# Minibinder design against the thioesterase PaaI

The target was the hydroxyphenylacetyl-CoA thioesterase PaaI from Actinomycetes.

Target sequence: MPDAVPDLPDALADLAGPADFPEARAMWAADAASAALGMHVDHLGAGTARVSMLVRPDMVNGHELCHGGLIASLADSAFALACNSHGPVTVAAGFTVDFLRPGRLGQRLHADAREVSSRGRSGVYDVTVRADHPVDGEVVAEFRGRSRTLADRRA

Starting binder sequence: SAALRALARDQARFLVATYPGDDAKVEQRFKEVLRDNGIKPGTPEFELGLAMFRVYVEAVRLLQQ

Folding the sequences together gives this model.
């Protein structure tokens, strides 16, 4: 068995294969909007993504509540990763968001995107946004996105 | 341990690409990833994950040269 911490040659060998989800990773690396909002990716898988964001003082209204549009942006970034995890360029065709509890200054919001269905060029994804704890935190918002794959494959 | 290794490897690829040239931010973000995966600071699993991550970050940077 390899030791628990790889040495550098073993780590290089582990990285020699293709990167998991290379198209989604490239999209994220170029995503200036998500970077400006201080988002980071906590998980990326096939049809899944988890993204988090600290609610900063420049994100709140006069009651120290996170602007709903920024919560929606967080959910949208997780949705974009999830729907682009399969490779082909995929964009939002529309989404809805329901705000169930406020996001508050100083909380870390966690958006957990999961694929509900994928059929042809269309997909449906749910995103749950939770405060502070990614699993046990109170639900702040529920988001449903509809995706459309733009791959240049004309039959 | 295999799951922890895969997490460290995949996060190193992702975080280095996301925060080029900012080693402190890359490490800070991975520590948050460990916490968000239920791995508490000061535990052997946390230290193991962080040690794995640091090697993968070095490997990722070498492959970029």
């Amino acid at each position: 068995m390899p030791d628990a911490v790889p040495d550098l040659p073993d780590a290089l060998a582990d990285l020699a294969g293709p990167a998991d989800f290379p198209e989604a990773r490239a999209m994220w690396a170029a995503d200036a909007a998500s970077a400006a909002l201080g988002m980071h990716v906590d998980h990326l898988g096939a049809g899944t993504a988890r993204v988090s964001m600290l609610v900063r003082p420049d994100m709140v209204n006069g009651h120290e509540l996170c602007h709903g549009g920024l919560i929606a942006s967080l959910a949208d970034s997780a949705f974009a990763l999830a729907c682009n995890s399969h490779g082909p360029v995929t964009v939002a065709a529309g989404f809805t968001v329901d705000f169930l509890r406020p996001g508050r200054l100083g909380q870390r919001l966690h958006a957990d995107a999961r694929e509900v269905s994928s059929r042809g060029r269309s997909g449906v994804y749910d995103v749950t946004v939770r405060a502070d704890h990614p699993v046990d935190g109170e639900v702040v918002a529920e988001f449903r996105g509809r995706s459309r794959t733009l791959a240049d494959r004309r039959a | 341990s295999a799951a922890l290794r895969a997490l460290a490897r995949d996060q190193a690829r992702f975080l280095v690409a996301t925060y080029p040239g900012d080693d402190a931010k890359v490490e800070q973000r991975f520590k948050e990833v460990l916490r968000d995966n239920g791995i508490k600071p000061g535990t052997p699993e946390f230290e193991l994950g962080l040690a794995m991550f640091r090697v993968y970050v070095e490997a990722v940077r070498l492959l970029q040269q």

All structures and binding effects described here were computed, and none were measured.

Round 1. The E58S variant was predicted to bind about as well as the starting design, which remained the current lead. Binder E58, in helix 3, had rested against target L8, whereas the serine could not be placed reliably. The tie suggested that glutamate was not essential here.

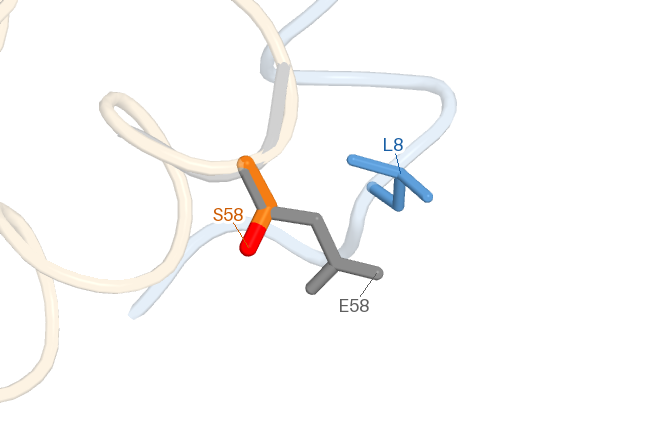
E58S near target L8, with the variant laid onto the earlier pose (old side chain gray, new one orange, target residues blue). Here and below, any dashes link polar atoms that lie close in one sampled model; some don't hold up in repeat predictions, and the text doesn't count them.

Round 2. For the binder carrying D36G/L48G, predicted association was on par with the current lead, and the pair was not kept. In helix 2, D36G removed a negative charge close to target D42, leaving a glycine that grazed target H110 and P134. In helix 3, L48 had only brushed target A4 and V5, and glycine still brushed V5. Target R25 gained a salt bridge to binder D10 and lost its packing against binder F14. Either both changes mattered little or their effects cancelled.

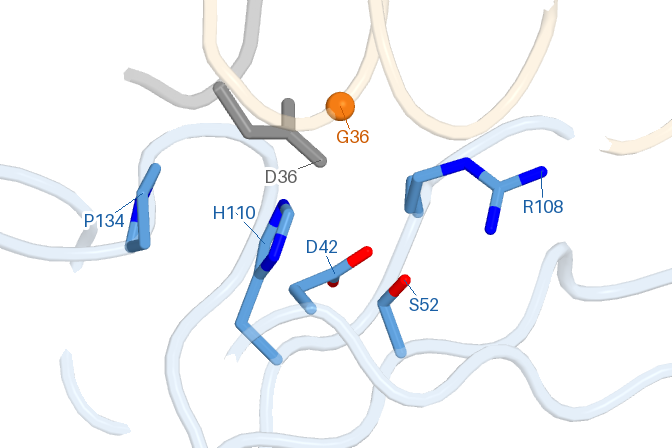
D36G with target D42, S52, R108, H110 and P134.

Round 3. E32R was a probable wash for predicted binding and was not carried forward. Binder E32, in helix 2, had hydrogen-bonded to target H40. The arginine gave up that bond and sat near the like charge of target R56, while binder T18 gained packing against target A29, which may have offset the cost.

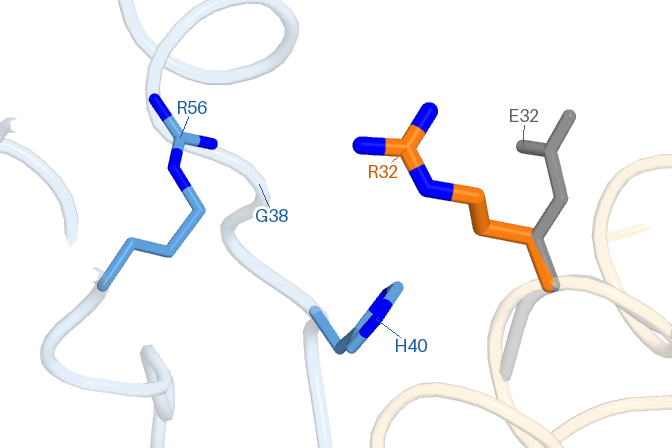
E32R with target G38, H40 and R56, the old binder laid onto the new pose.

Round 4. When it came to R13I, modelled binding stayed about where it was, and the current lead stood. Binder R13, in helix 1, had hydrogen-bonded to the backbone of target L15 and lain against L15 and A19. The isoleucine's placement was uncertain, so the contacts could not explain why it was tolerated.

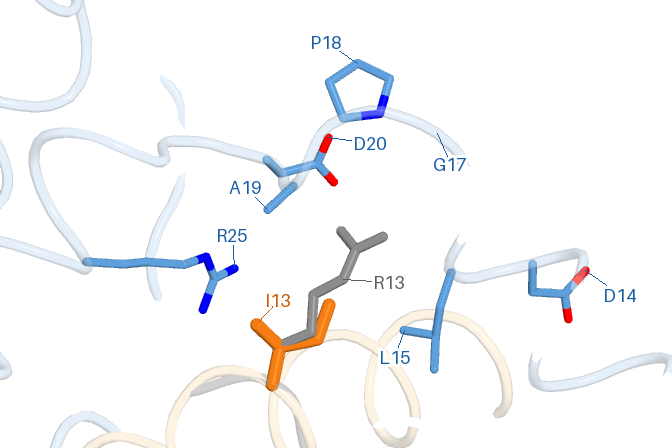
R13I among target residues including L15, G17 and A19, the variant laid onto the earlier pose.

Round 5. A17P was predicted to make the binder more potent at binding the target, and this variant became the current lead. Binder A17, in helix 1, had no steady partner, whereas proline packed against target R25. Binder F14 traded its packing on R25 for a backbone hydrogen bond to it, binder T18 also bonded to R25, and binder Q11 bonded to target D42. Binder R13 lost its bond to the target L15 backbone, and binder V55 left target L8. Proline restricts the backbone and may have settled helix 1 in a position that suited the new bonds.

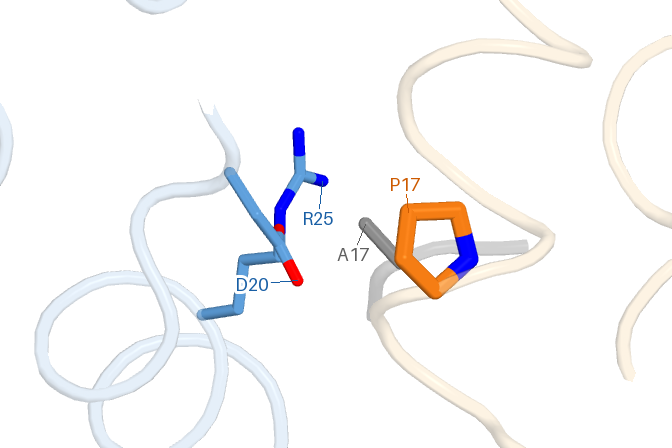
A17P with target D20 and R25, the old binder laid onto the new pose.

Round 6. The F14L/V55A variant was predicted to be a far worse binder than the current lead and was dropped. Besides its backbone bond to target R25, binder F14 in helix 1 had packed against target W28 and V41, while V55 in helix 3 had touched target P6. Neither replacement could be positioned with confidence. Both changes shrank nonpolar side chains, so lost packing was a plausible cause, though neither was tested alone.

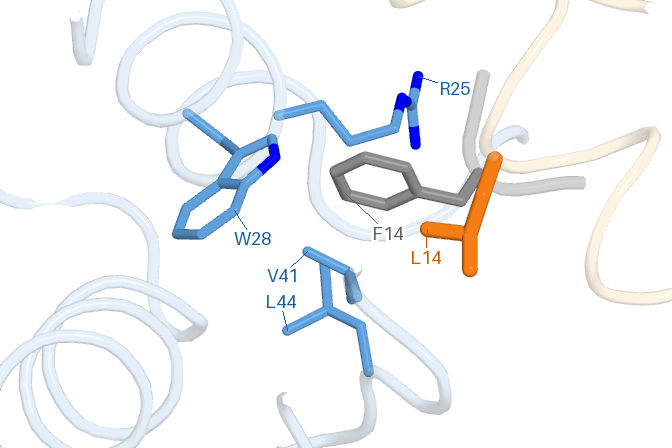
F14L with target R25, W28, V41 and L44.

Round 7. For the binder carrying Y56R, computed association was disfavored relative to the current lead, which was retained. Binder Y56, in helix 3, had nestled among target P6, A11, D14 and L15 and hydrogen-bonded to D14. Arginine formed a salt bridge with D14 but kept only the L15 packing. Binder R5 also lost target P6 and D14, and binder M52 lost target V5. This largely nonpolar patch appeared to suit an aromatic ring with a polar tip better than a flexible, charged chain.

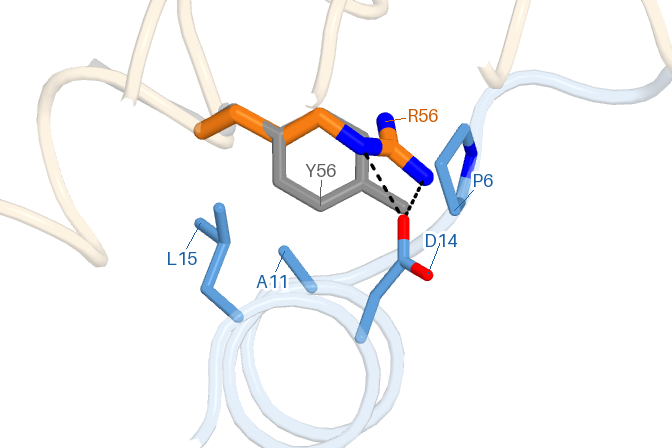
Y56R with target P6, A11, D14 and L15.

Round 8. P17E was a probable impairment to predicted binding, so the proline stayed. Glutamate replaced the packing against target R25 with a salt bridge, but the hydrogen bonds that binder Q11, F14 and T18 had gained in round 5 disappeared. Several starting contacts returned, including the bond from binder R13 to the target L15 backbone. This reversal supported the idea that proline helped by positioning its neighbors in helix 1.

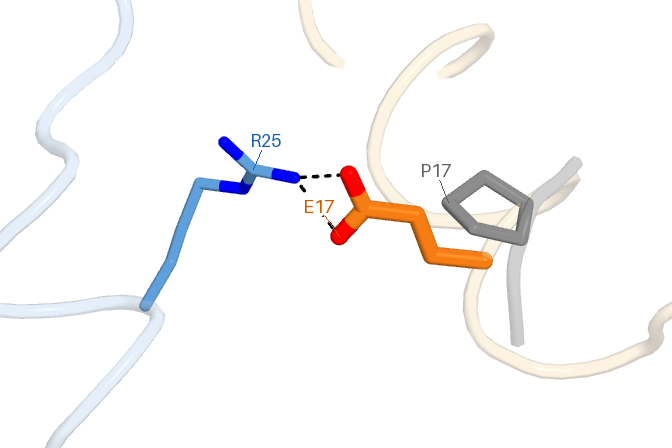
P17E with target R25, the old binder laid onto the new pose.

Round 9. With D10N, modelled binding got far worse, and the change was discarded. Binder D10, in helix 1, had made only glancing contact with target D42, and no dependable pose emerged for the asparagine. The change removed a charge while nearly preserving shape, and the contacts did not explain so large a loss.

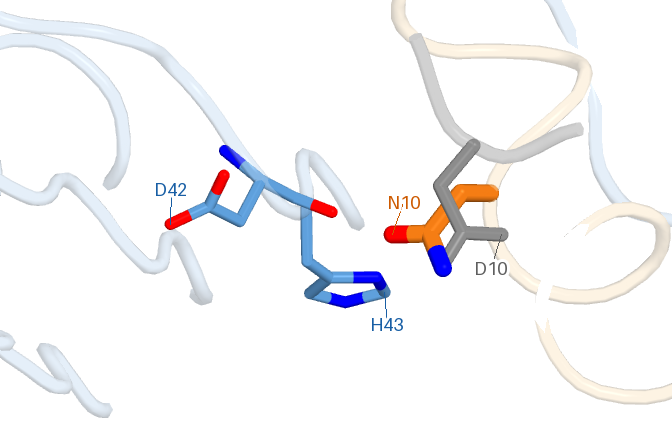
D10N with target D42 and H43, the variant laid onto the earlier pose.

Round 10. E58T was expected to render the binder more potent at binding, and it was carried into the current lead. Threonine in helix 3 lay against target L8 as glutamate had, so the contacts offered no clear reason. One possibility was that a compact, uncharged side chain with a methyl group suited the leucine. Serine, which lacks that methyl, had brought no gain in round 1.

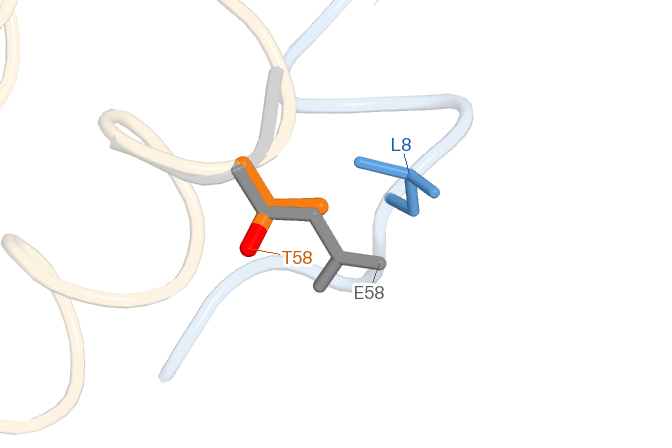
E58T with target L8.

Round 11. The R29K/F46Y variant was predicted to be a better binder than the current lead and replaced it. Neither binder position 29, in helix 2, nor position 46, in helix 3, had steady contact with the target just before or after these conservative changes. The benefit may have been indirect, perhaps through the binder's own fold, and could not be assigned to either change.

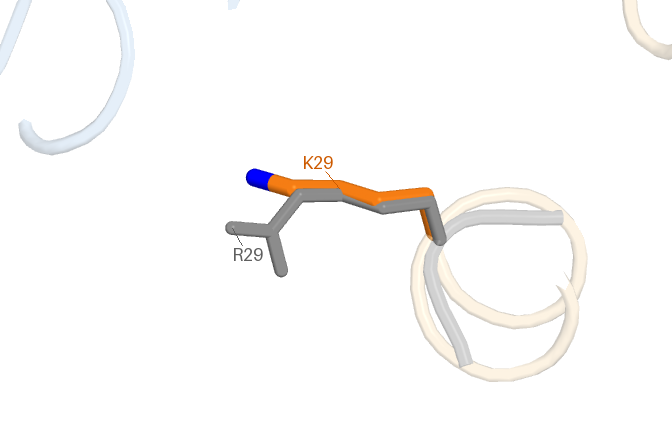
R29K, with no target residue close enough to be drawn.

Round 12. For the binder carrying S1Y, predicted association was about level with the current lead, so serine was kept. Binder S1, in the N-terminal loop, had skimmed target D3. Tyrosine packed against target M1, while binder D36 lost the contact it had by then made with target L54. Packing between two chain ends, which are often mobile, seemed to be worth little.

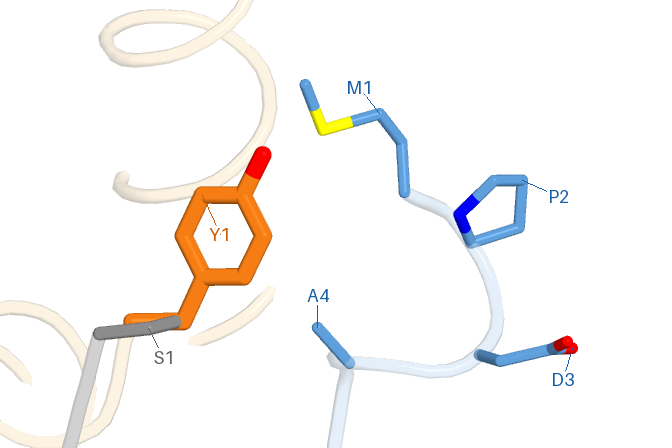
S1Y with target M1, P2, D3 and A4.

Round 13. Q11L/V60W amounted to a large predicted impairment and was rejected. Binder Q11, in helix 1, had hydrogen-bonded to target D42 and the backbone of target V41, and V60, in helix 3, had sat against target L15. Neither new residue had a trustworthy placement. A leucine side chain cannot form those bonds, and tryptophan may have been too bulky beside L15, so either or both could have been responsible.

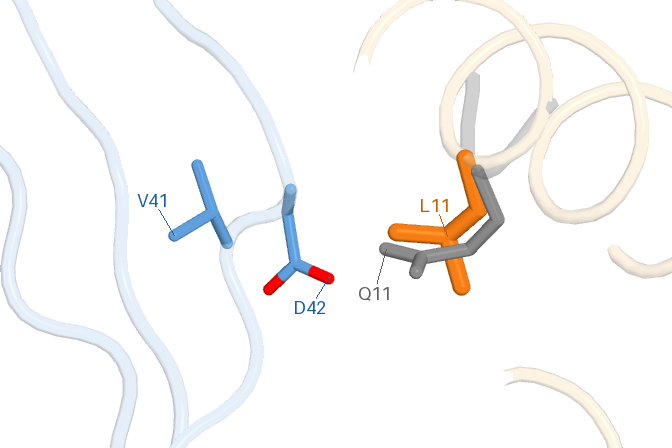
Q11L with target V41 and D42, the variant laid onto the earlier pose.

Round 14. When it came to N37K, computed binding got much worse, and the current lead was unchanged. Binder N37, in helix 2, had leaned on target R108 and hydrogen-bonded to it. Lysine instead put a positive charge beside that arginine. Binder Q11 lost its bond to target D42, and binder F14 and D36 lost their packing against target L44 and L54, respectively. Repulsion may therefore have disturbed the interface well beyond the changed residue.

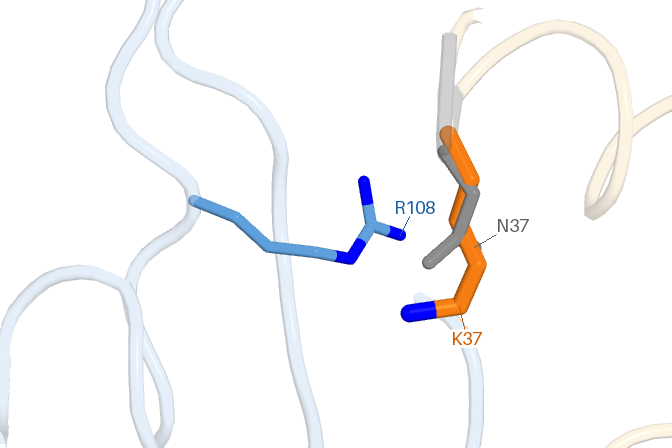
N37K with target R108.

Round 15. D36E was predicted to leave the binder far less potent at binding than the current lead and was not kept. Binder D36, in helix 2, had hydrogen-bonded to target H40 and packed against H40 and L54. Glutamate held on to H40 and added a salt bridge to target R108, but lost L54. Binder N37 stopped packing against R108, and binder Q11 lost its bond to target D42. The extra methylene apparently let the acid reach a new partner at the expense of the surrounding fit.

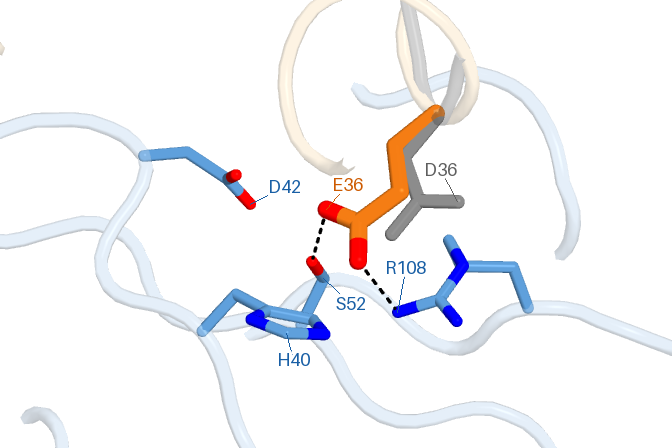
D36E with target H40, D42, S52 and R108, the old binder laid onto the new pose.

Round 16. The S1G variant was modelled to be about as good a binder as the current lead and was not adopted. Serine's marginal contact with target D3 went away, and glycine found no steady partner. Together with S1Y, this suggested that side-chain size mattered little at the binder's N-terminus.

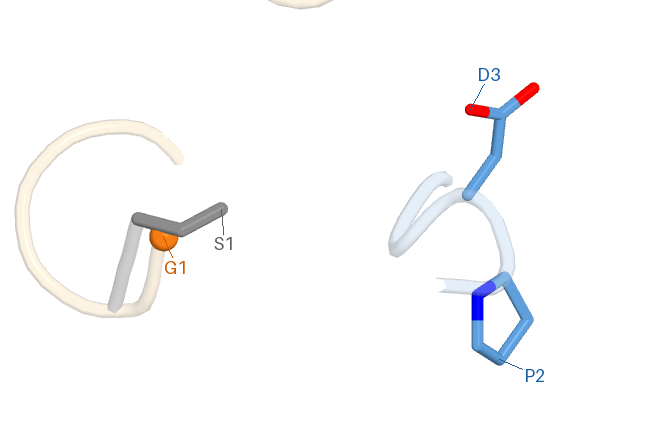
S1G with target P2 and D3.

Round 17. For the binder carrying N37D, predicted association was disfavored relative to the current lead, so asparagine stayed. Aspartate in helix 2 still lay against target R108 and replaced the hydrogen bond with a salt bridge, but binder D36 lost its packing against target L54. Placing two acids side by side may have unsettled D36 by more than the new charge pair repaid.

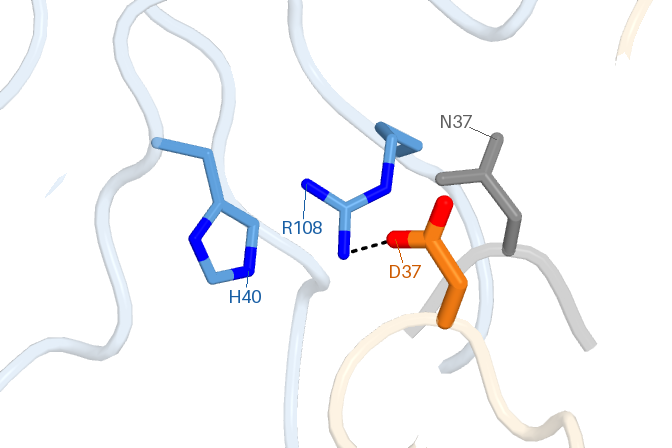
N37D with target H40 and R108.

Round 18. N37G came out as a probable wash in predicted binding, and the current lead stood. Glycine gave up the hydrogen bond to target R108 and scarcely reached that residue. The bond thus seemed dispensable, and the losses with lysine and aspartate more likely reflected the charges they introduced.

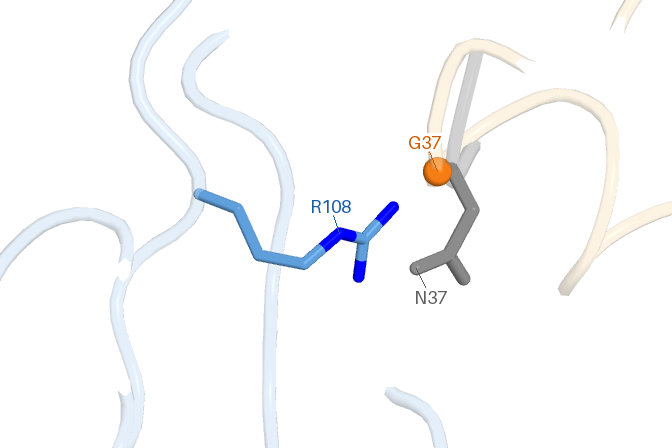
N37G with target R108.

The best design overall was the one from round 11. It carried A17P/R29K/F46Y/E58T and was predicted to bind far better than the starting design, with a confidently modelled interface.

Final binder sequence: SAALRALARDQARFLVPTYPGDDAKVEQKFKEVLRDNGIKPGTPEYELGLAMFRVYVTAVRLLQQ

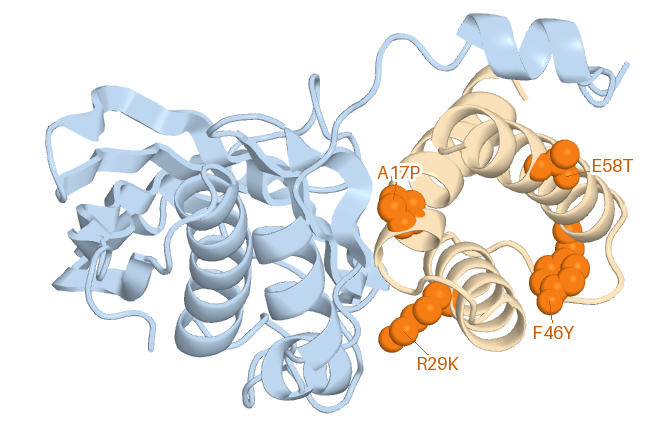
The whole final complex, with the target pale blue, the binder pale orange and the side chains that differ from the start as orange spheres.

In binder helix 1, the predictions favored proline at 17 against target R25, supported by hydrogen bonds to R25 from T18 and the F14 backbone. They also favored keeping the aromatic F14 against target W28, V41 and L44, and the amide of Q11 at target V41 and D42, although these two positions were changed only in pairs with others. Every variant seen to lose the bond from Q11 to target D42 fared worse. Aspartate was strongly preferred over asparagine at binder position 10, for reasons that remained unclear.

In helix 3, the predictions favored tyrosine at 56, combining packing with a hydrogen bond to target D14, and threonine at 58 beside target L8. Nonpolar binder residues A51, M52, A59, V60, L62 and L63 covered the target's hydrophobic side chains from V5 to L15, while R5 from helix 1 paired with target D14. In helix 2, they favored the shorter aspartate over glutamate at 36, against target H40 and L54, and an uncharged residue at 37 beside target R108. Binder K29 and Y46 were favored as a pair without steady target contact, and positions 1, 13 and 32 tolerated the changes tried.

The predictions argued against a positive charge beside target R108 and against trading an existing fit for a charge pair. Y56R, P17E, D36E and N37D each formed a new salt bridge, yet each lost other contacts and weakened predicted binding.